# Designing a nanobody against a DUF503 protein

Our target was the DUF503 domain-containing protein from Dolosicoccus paucivorans.

Target sequence: MSYVIVTAYEVELYFFESHHLKDKRRVLKSLIQRGRQRFGLSISEVDHLDHWQTGTIGLAIVSNSDSHNERIIDRFLKAIEEWYPVEITKLSRY

Starting nanobody, numbered sequentially along the chain: QVQLVESGGGLVQPGRSLRLSCAASGYTLGLYAVAWYRQAPGKQRELVASIKLVRADYYADSVKGRFTISRDNGKNTVYLQMNSLKPEDTAVYYCNVPYTDYWGQGTQVTVSS

All the structures and outcomes here were predicted by a structural model, so take them as likely but untested.

## CDR2 and CDR1

We began with R55K in the binder's CDR2. The arginine lay against target E81, forming a salt bridge with its side chain and a hydrogen bond to its backbone. The predicted verdict on R55K: a large loss. The variant could not be placed reliably on the target. Lysine kept the charge, so the interface probably depended on arginine's broad, hydrogen-bonding guanidinium group.

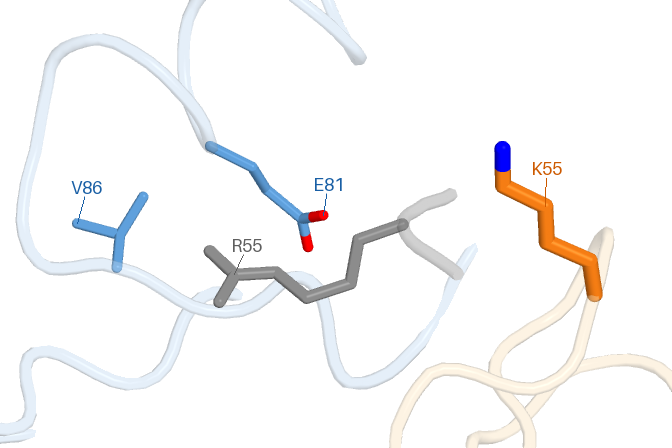
R55K laid onto the earlier pose, with the old side chain gray, the new one orange, and target E81 and V86 blue. The close-ups each come from a single predicted structure, whose polar contacts are dashed; the text goes by what most predictions agree on, which may be fewer bonds.

Next came L31E in CDR1. The leucine rested on target K90 and S92, and its backbone hydrogen-bonded to that of target L91. Compared with the parent sequence, meaning the best design so far, the predicted binding outcome was a gain. Glutamate gave up K90, but kept the backbone bond and the S92 contact, and added a hydrogen bond to S92. A polar side chain apparently suited this polar spot on the strand. L31E was carried forward.

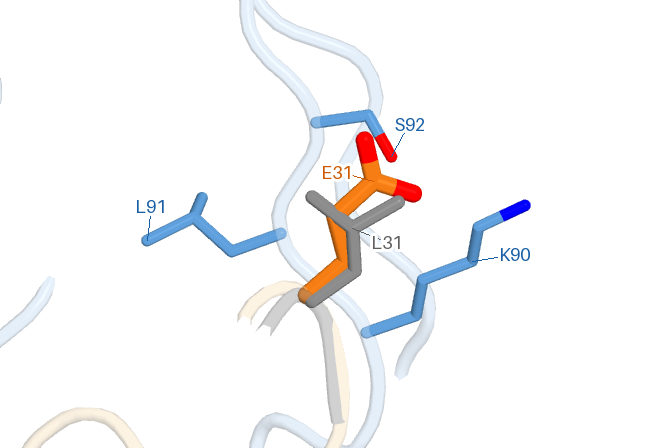
L31E beside target K90, L91 and S92.

## Across the three loops

The following variant combined E31N, L53F, R55H and Y99S. In the parent sequence, binder E31 bonded to target L91 and S92, while L53 lay across target I88, T89 and K90. Binder R55 engaged target E81 and V86, and Y99, in CDR3, touched target Y14, E87 and T89. With these swaps, the binder was predicted to grip the target far worse. No dependable arrangement of the complex emerged. Losing the arginine may have contributed, but we could not apportion the blame.

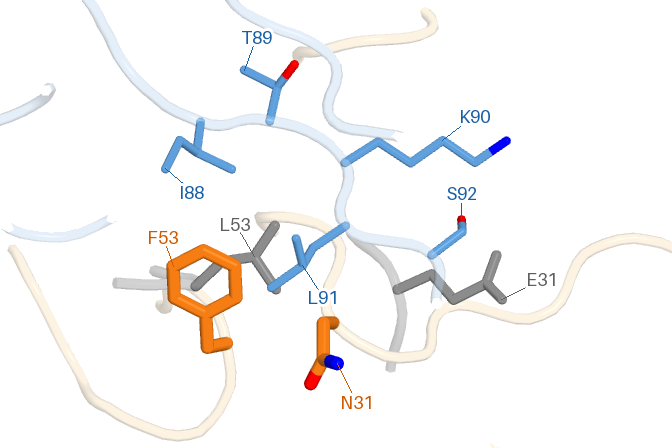
L53F and E31N laid onto the earlier pose, along target I88 through S92.

V54I added a carbon to a CDR2 valine that nestled against the target's helical L77, K78 and E81 and its strand residue I88. This swap seemed to leave predicted affinity about where it was. Isoleucine met the same neighbours, which suggested that the site had room for extra bulk without rewarding it. The parent sequence kept valine.

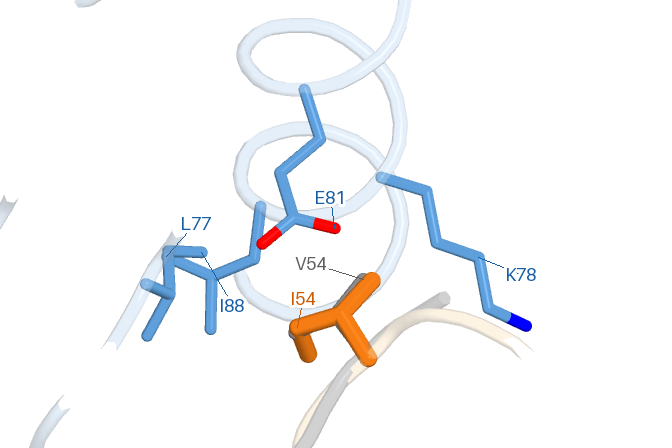
V54I among target L77, K78, E81 and I88.

Another variant joined E31Y, Y32D, K52Y and Y99S. Binder E31 had bonded to target L91 and S92, Y32 to target K90, and K52 to target E87 through a salt bridge. Binder Y99 had touched target Y14, E87 and T89. Think of this set as a large downgrade to predicted binding. The modelled placement was too uncertain to read contacts from. Removing both the lysine and the tyrosine that bonded to target E87 was one plausible cause.

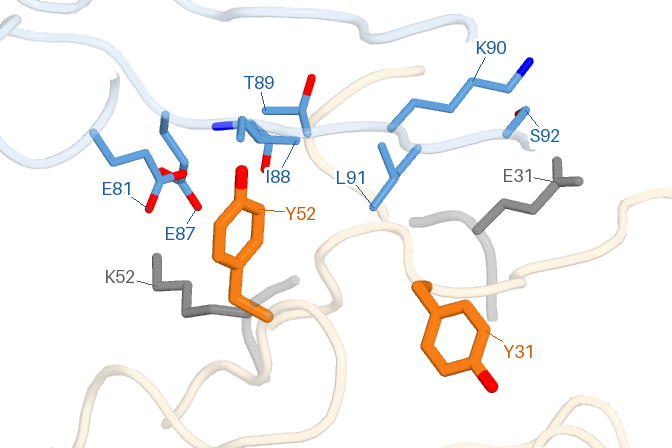
E31Y and K52Y laid onto the earlier pose, with target E81 and E87 through S92.

Then came A33I and V34I in CDR1, together with K52R and A56S in CDR2. Binder A33 paired its backbone with target T89, and K52 formed the salt bridge to target E87. Binder V34 and A56 had no lasting contact. With these swaps, the binder's predicted hold tightened. I33 kept the backbone bond and now leaned on target E87 and T89, whereas R52 only grazed E87, and I34 and S56 still lacked steady contacts. The added packing might have helped, though this variant alone could not assign credit. All four swaps entered the parent sequence.

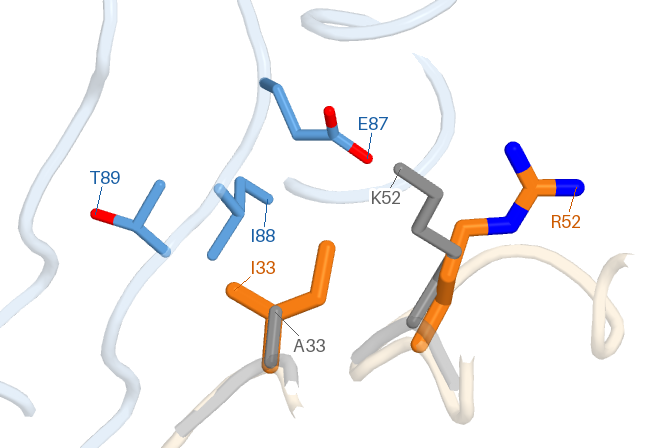
A33I and K52R near target E87, I88 and T89.

## CDR2 and its periphery

Y58E replaced a CDR2 tyrosine that had no persistent contact with the target. The computed verdict: a gain. Glutamate made no steady contact either, but other residues shifted. Binder R52 gained a salt bridge to target E87, V54 settled against target E81, and R55 bonded to the backbone of target V86, while I33 left target E87. The benefit was presumably indirect, and the contacts did not reveal how it arose. Y58E was carried forward.

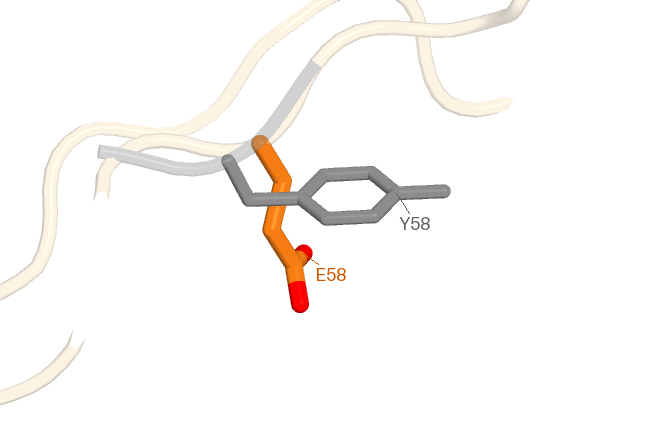
Y58E, with no target residue close enough to be drawn.

L53P changed the CDR2 leucine that spanned target I88, T89 and K90. Against the parent sequence, the predicted binding outcome was a large loss. Proline touched target I88 and L91 but left T89 and K90. Among other shifts, binder V54 lost target E81, and R55 moved its backbone-directed hydrogen bond from target V86 to E81. The short, rigid ring probably covered the strand poorly and reshaped the loop.

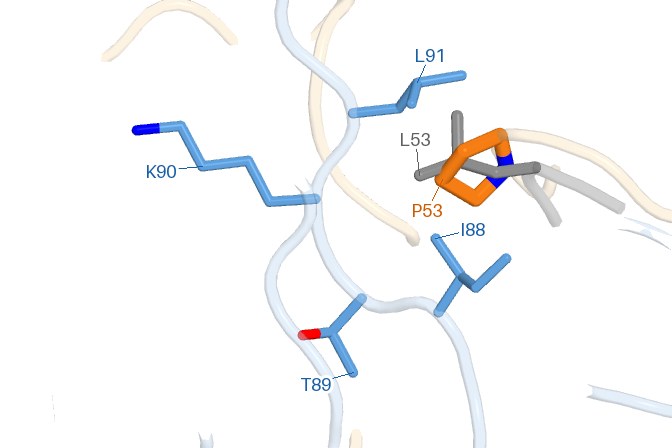
L53P against target I88, T89, K90 and L91.

## CDR3 and CDR1 around target T89

Y99F removed the hydroxyl from the CDR3 tyrosine, which by now lay against target Y14, F16, E87 and T89 and hydrogen-bonded to E87. With Y99F, the binder was expected to grip the target far worse. Phenylalanine retained Y14, E87 and T89 but lost F16 and the hydrogen bond. The hydroxyl likely both bonded to the carboxylate and positioned the ring.

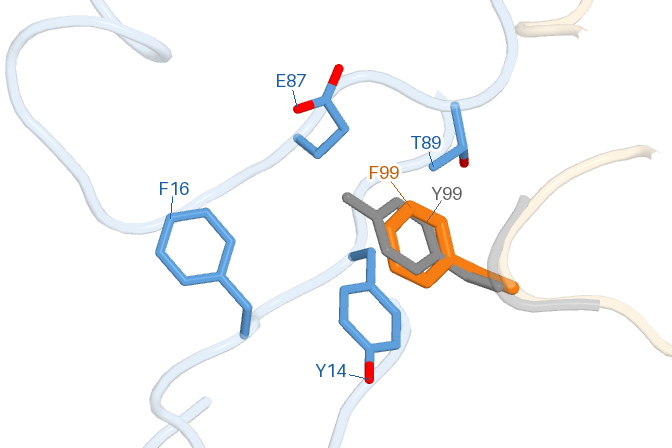
Y99F among target Y14, F16, E87 and T89.

I33A restored the original CDR1 alanine, replacing an isoleucine that met target T89 through both side chain and backbone. It appeared that this swap left predicted affinity lower. Alanine kept only the backbone bond. Here one of the four earlier swaps was isolated, and the result supported the idea that isoleucine's branched side chain helped by covering target T89.

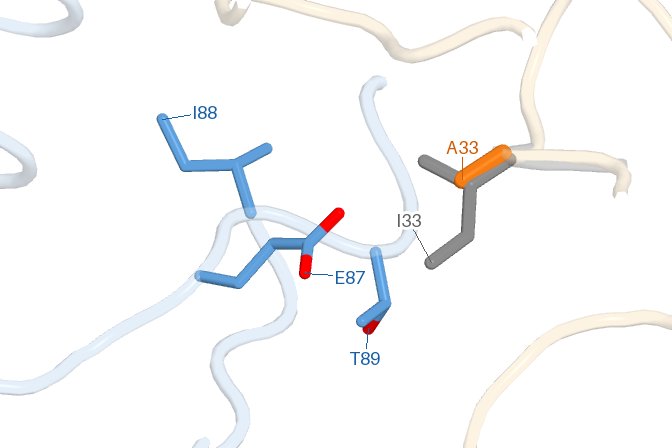
I33A near target E87, I88 and T89.

Y99S put a small hydroxyl-bearing residue in place of the tyrosine that reached target Y14, F16, E87 and T89. Consider it a large downgrade to modelled binding. Serine found no stable contact, and binder I33 lost its backbone bond to target T89 while picking up target E87. A hydroxyl was apparently of little use without the ring to carry it to the target.

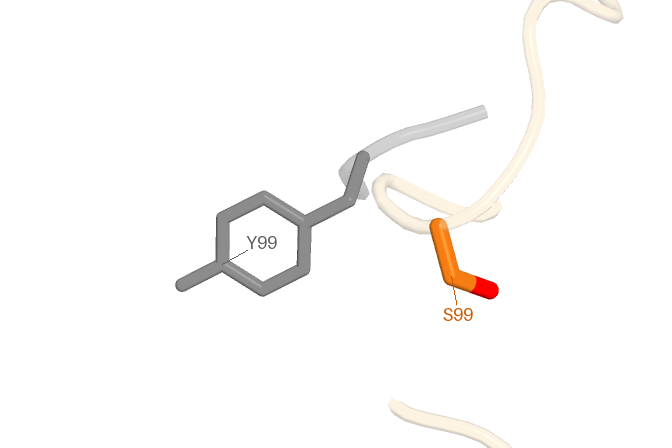
Y99S, with the old binder laid onto the new pose and no target residue near enough to draw.

Y99H offered a smaller, polar ring to those same target neighbours. The binder's predicted hold loosened sharply. Histidine still touched target Y14 and hydrogen-bonded to E87, but no longer pressed against F16, E87 or T89. Binder V54 also lost target K78, and R55 lost target E87. Taken with phenylalanine, this suggested that the site needed the hydrogen bond and broad packing together.

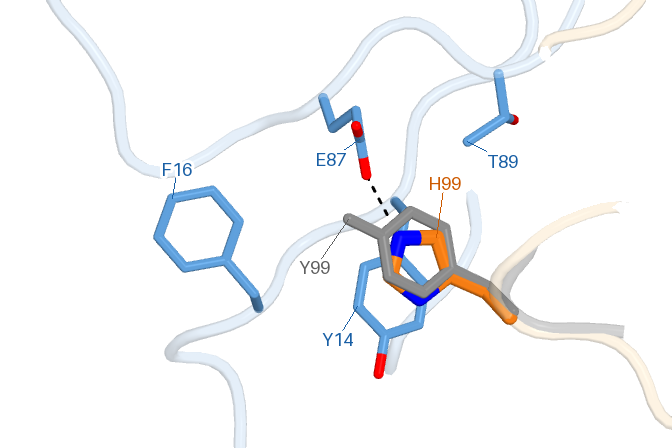
Y99H beside target Y14, F16, E87 and T89.

Y99G removed the whole side chain from its place against target Y14, F16, E87 and T89. The predicted verdict: a large loss. Glycine had no lasting contact, and binder I33 again lost its backbone bond to target T89 and gained contact with E87. The tyrosine may therefore also have steadied the neighbouring backbone pairing.

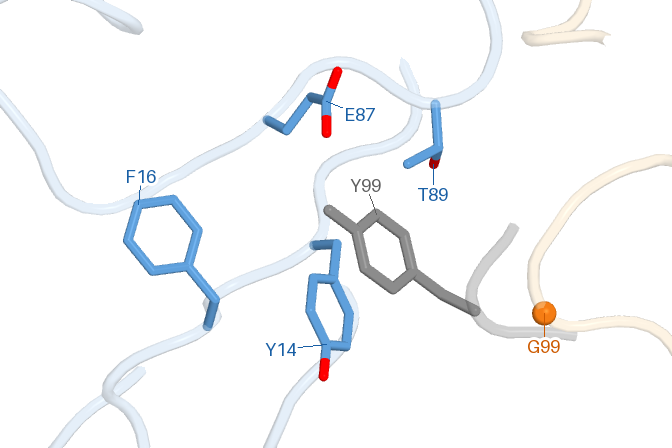
Y99G with target Y14, F16, E87 and T89.

Y99Q exchanged the same tyrosine, with its ring packing and its bond to target E87, for a flexible amide. Relative to the parent sequence, the computed binding outcome was a loss. Glutamine touched only target T89, and binder I33 shifted as it had with glycine. The missing ring and hydrogen bond probably accounted for the cost, but the contacts did not explain why it was milder than for phenylalanine or histidine.

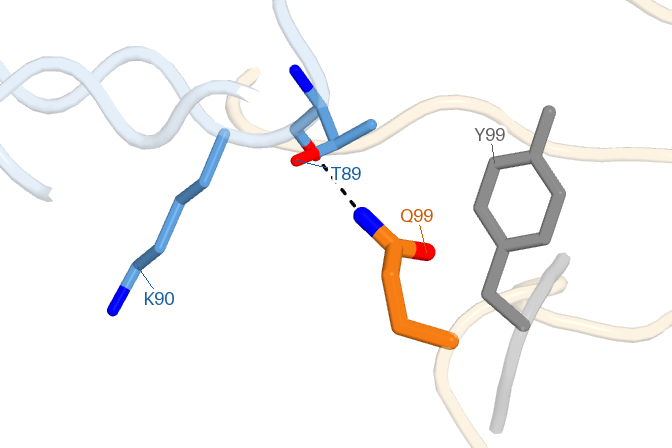
Y99Q near target T89 and K90, with the old binder laid onto the new pose.

## Along the target strand, E87 to S92

E31G stripped the side chain from the CDR1 glutamate, which rested on target L91 and S92 and hydrogen-bonded to S92. With E31G, the binder was predicted to grip the target worse. Only the backbone bond to target L91 survived at this position, so glutamate's side chain had likely been contributing in its own right.

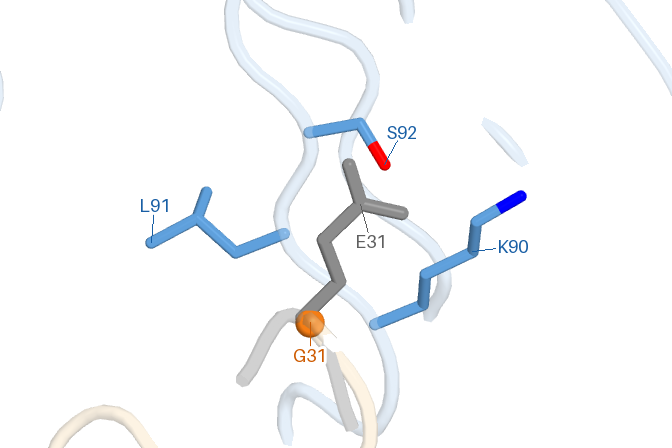
E31G beside target K90, L91 and S92.

R52Y replaced the CDR2 arginine that formed a salt bridge with target E87. This swap seemed to leave expected affinity far lower. Tyrosine lay against E87 but could not pair with its charge. Binder I33 lost its backbone bond to target T89, and R55 let go of target V86 and E87. The charge pair probably helped keep the surrounding contacts aligned.

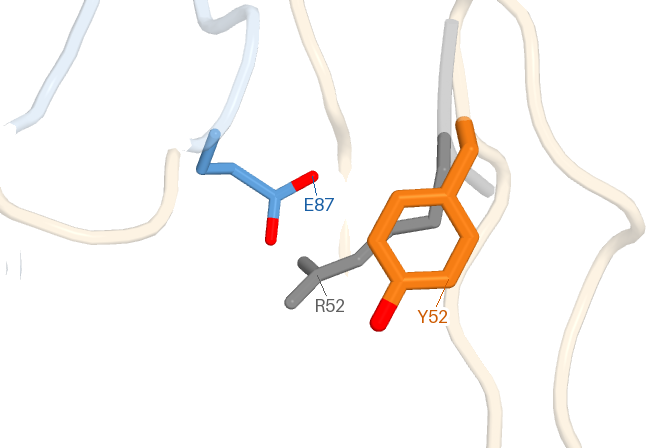
R52Y next to target E87.

E31P put proline where the CDR1 glutamate had engaged target L91 and S92. Think of it as a downgrade to predicted binding. Proline preserved the backbone bond to L91 and touched target K90, but lost S92. Binder R55 also lost target V86 and E87, and Y99 lost target F16. Like leucine and glycine, proline had no side-chain hydrogen bond to offer S92, plausibly their shared weakness.

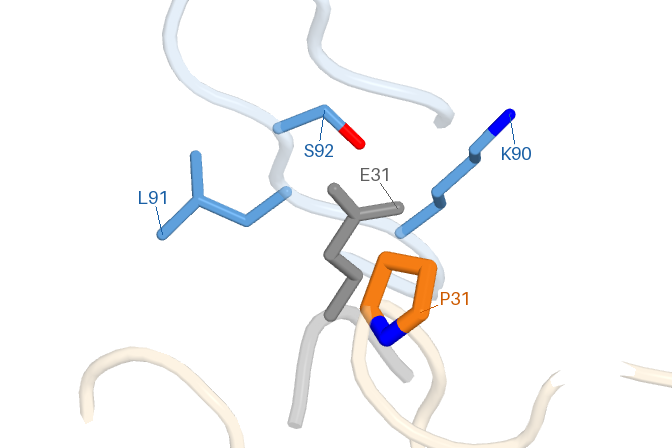
E31P with target K90, L91 and S92.

## What this target wanted

The best design carried L31E, A33I, V34I, K52R, A56S and Y58E. It was predicted to bind far better than the starting nanobody, with a confidently modelled interface.

Final sequence: QVQLVESGGGLVQPGRSLRLSCAASGYTLGEYIIAWYRQAPGKQRELVASIRLVRSDEYADSVKGRFTISRDNGKNTVYLQMNSLKPEDTAVYYCNVPYTDYWGQGTQVTVSS

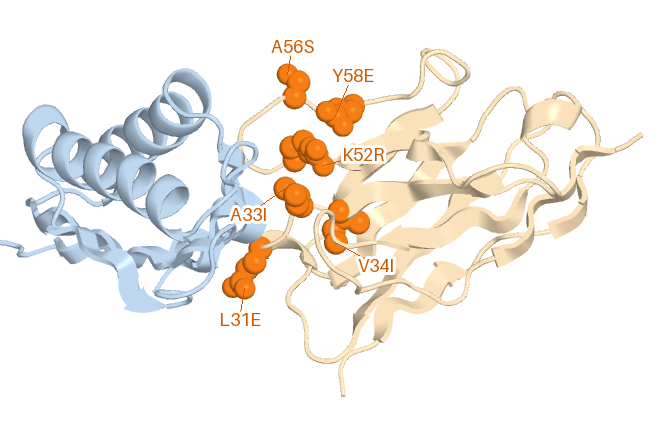
The whole final complex, with the target pale blue, the binder pale orange, and side chains that differ from the start as orange spheres.

So what should you take away? The predictions favored a binder that followed the target strand from E87 to S92, with backbone bonds from binder positions 31 and 33 to target L91 and T89. They preferred glutamate at 31 to hydrogen-bond with target S92, isoleucine at 33 to cover T89, and leucine at 53 to span I88 through K90. Beside the target helix, valine and isoleucine served about equally at binder position 54.

For the target's acidic residues, they favored a positive side chain at binder position 52, facing E87, and specifically arginine at 55, facing E81. At binder position 99, tyrosine beat every replacement tried, combining a bond to target E87 with packing against Y14, F16 and T89. Glutamate was favored at binder position 58 despite having no steady contact.

The predictions argued against proline at binder positions 31 and 53, against shrinking 31, 33 or 99, and against losing the charge at 52. They also warned against assuming that swaps as conservative as R55K and Y99F would be harmless.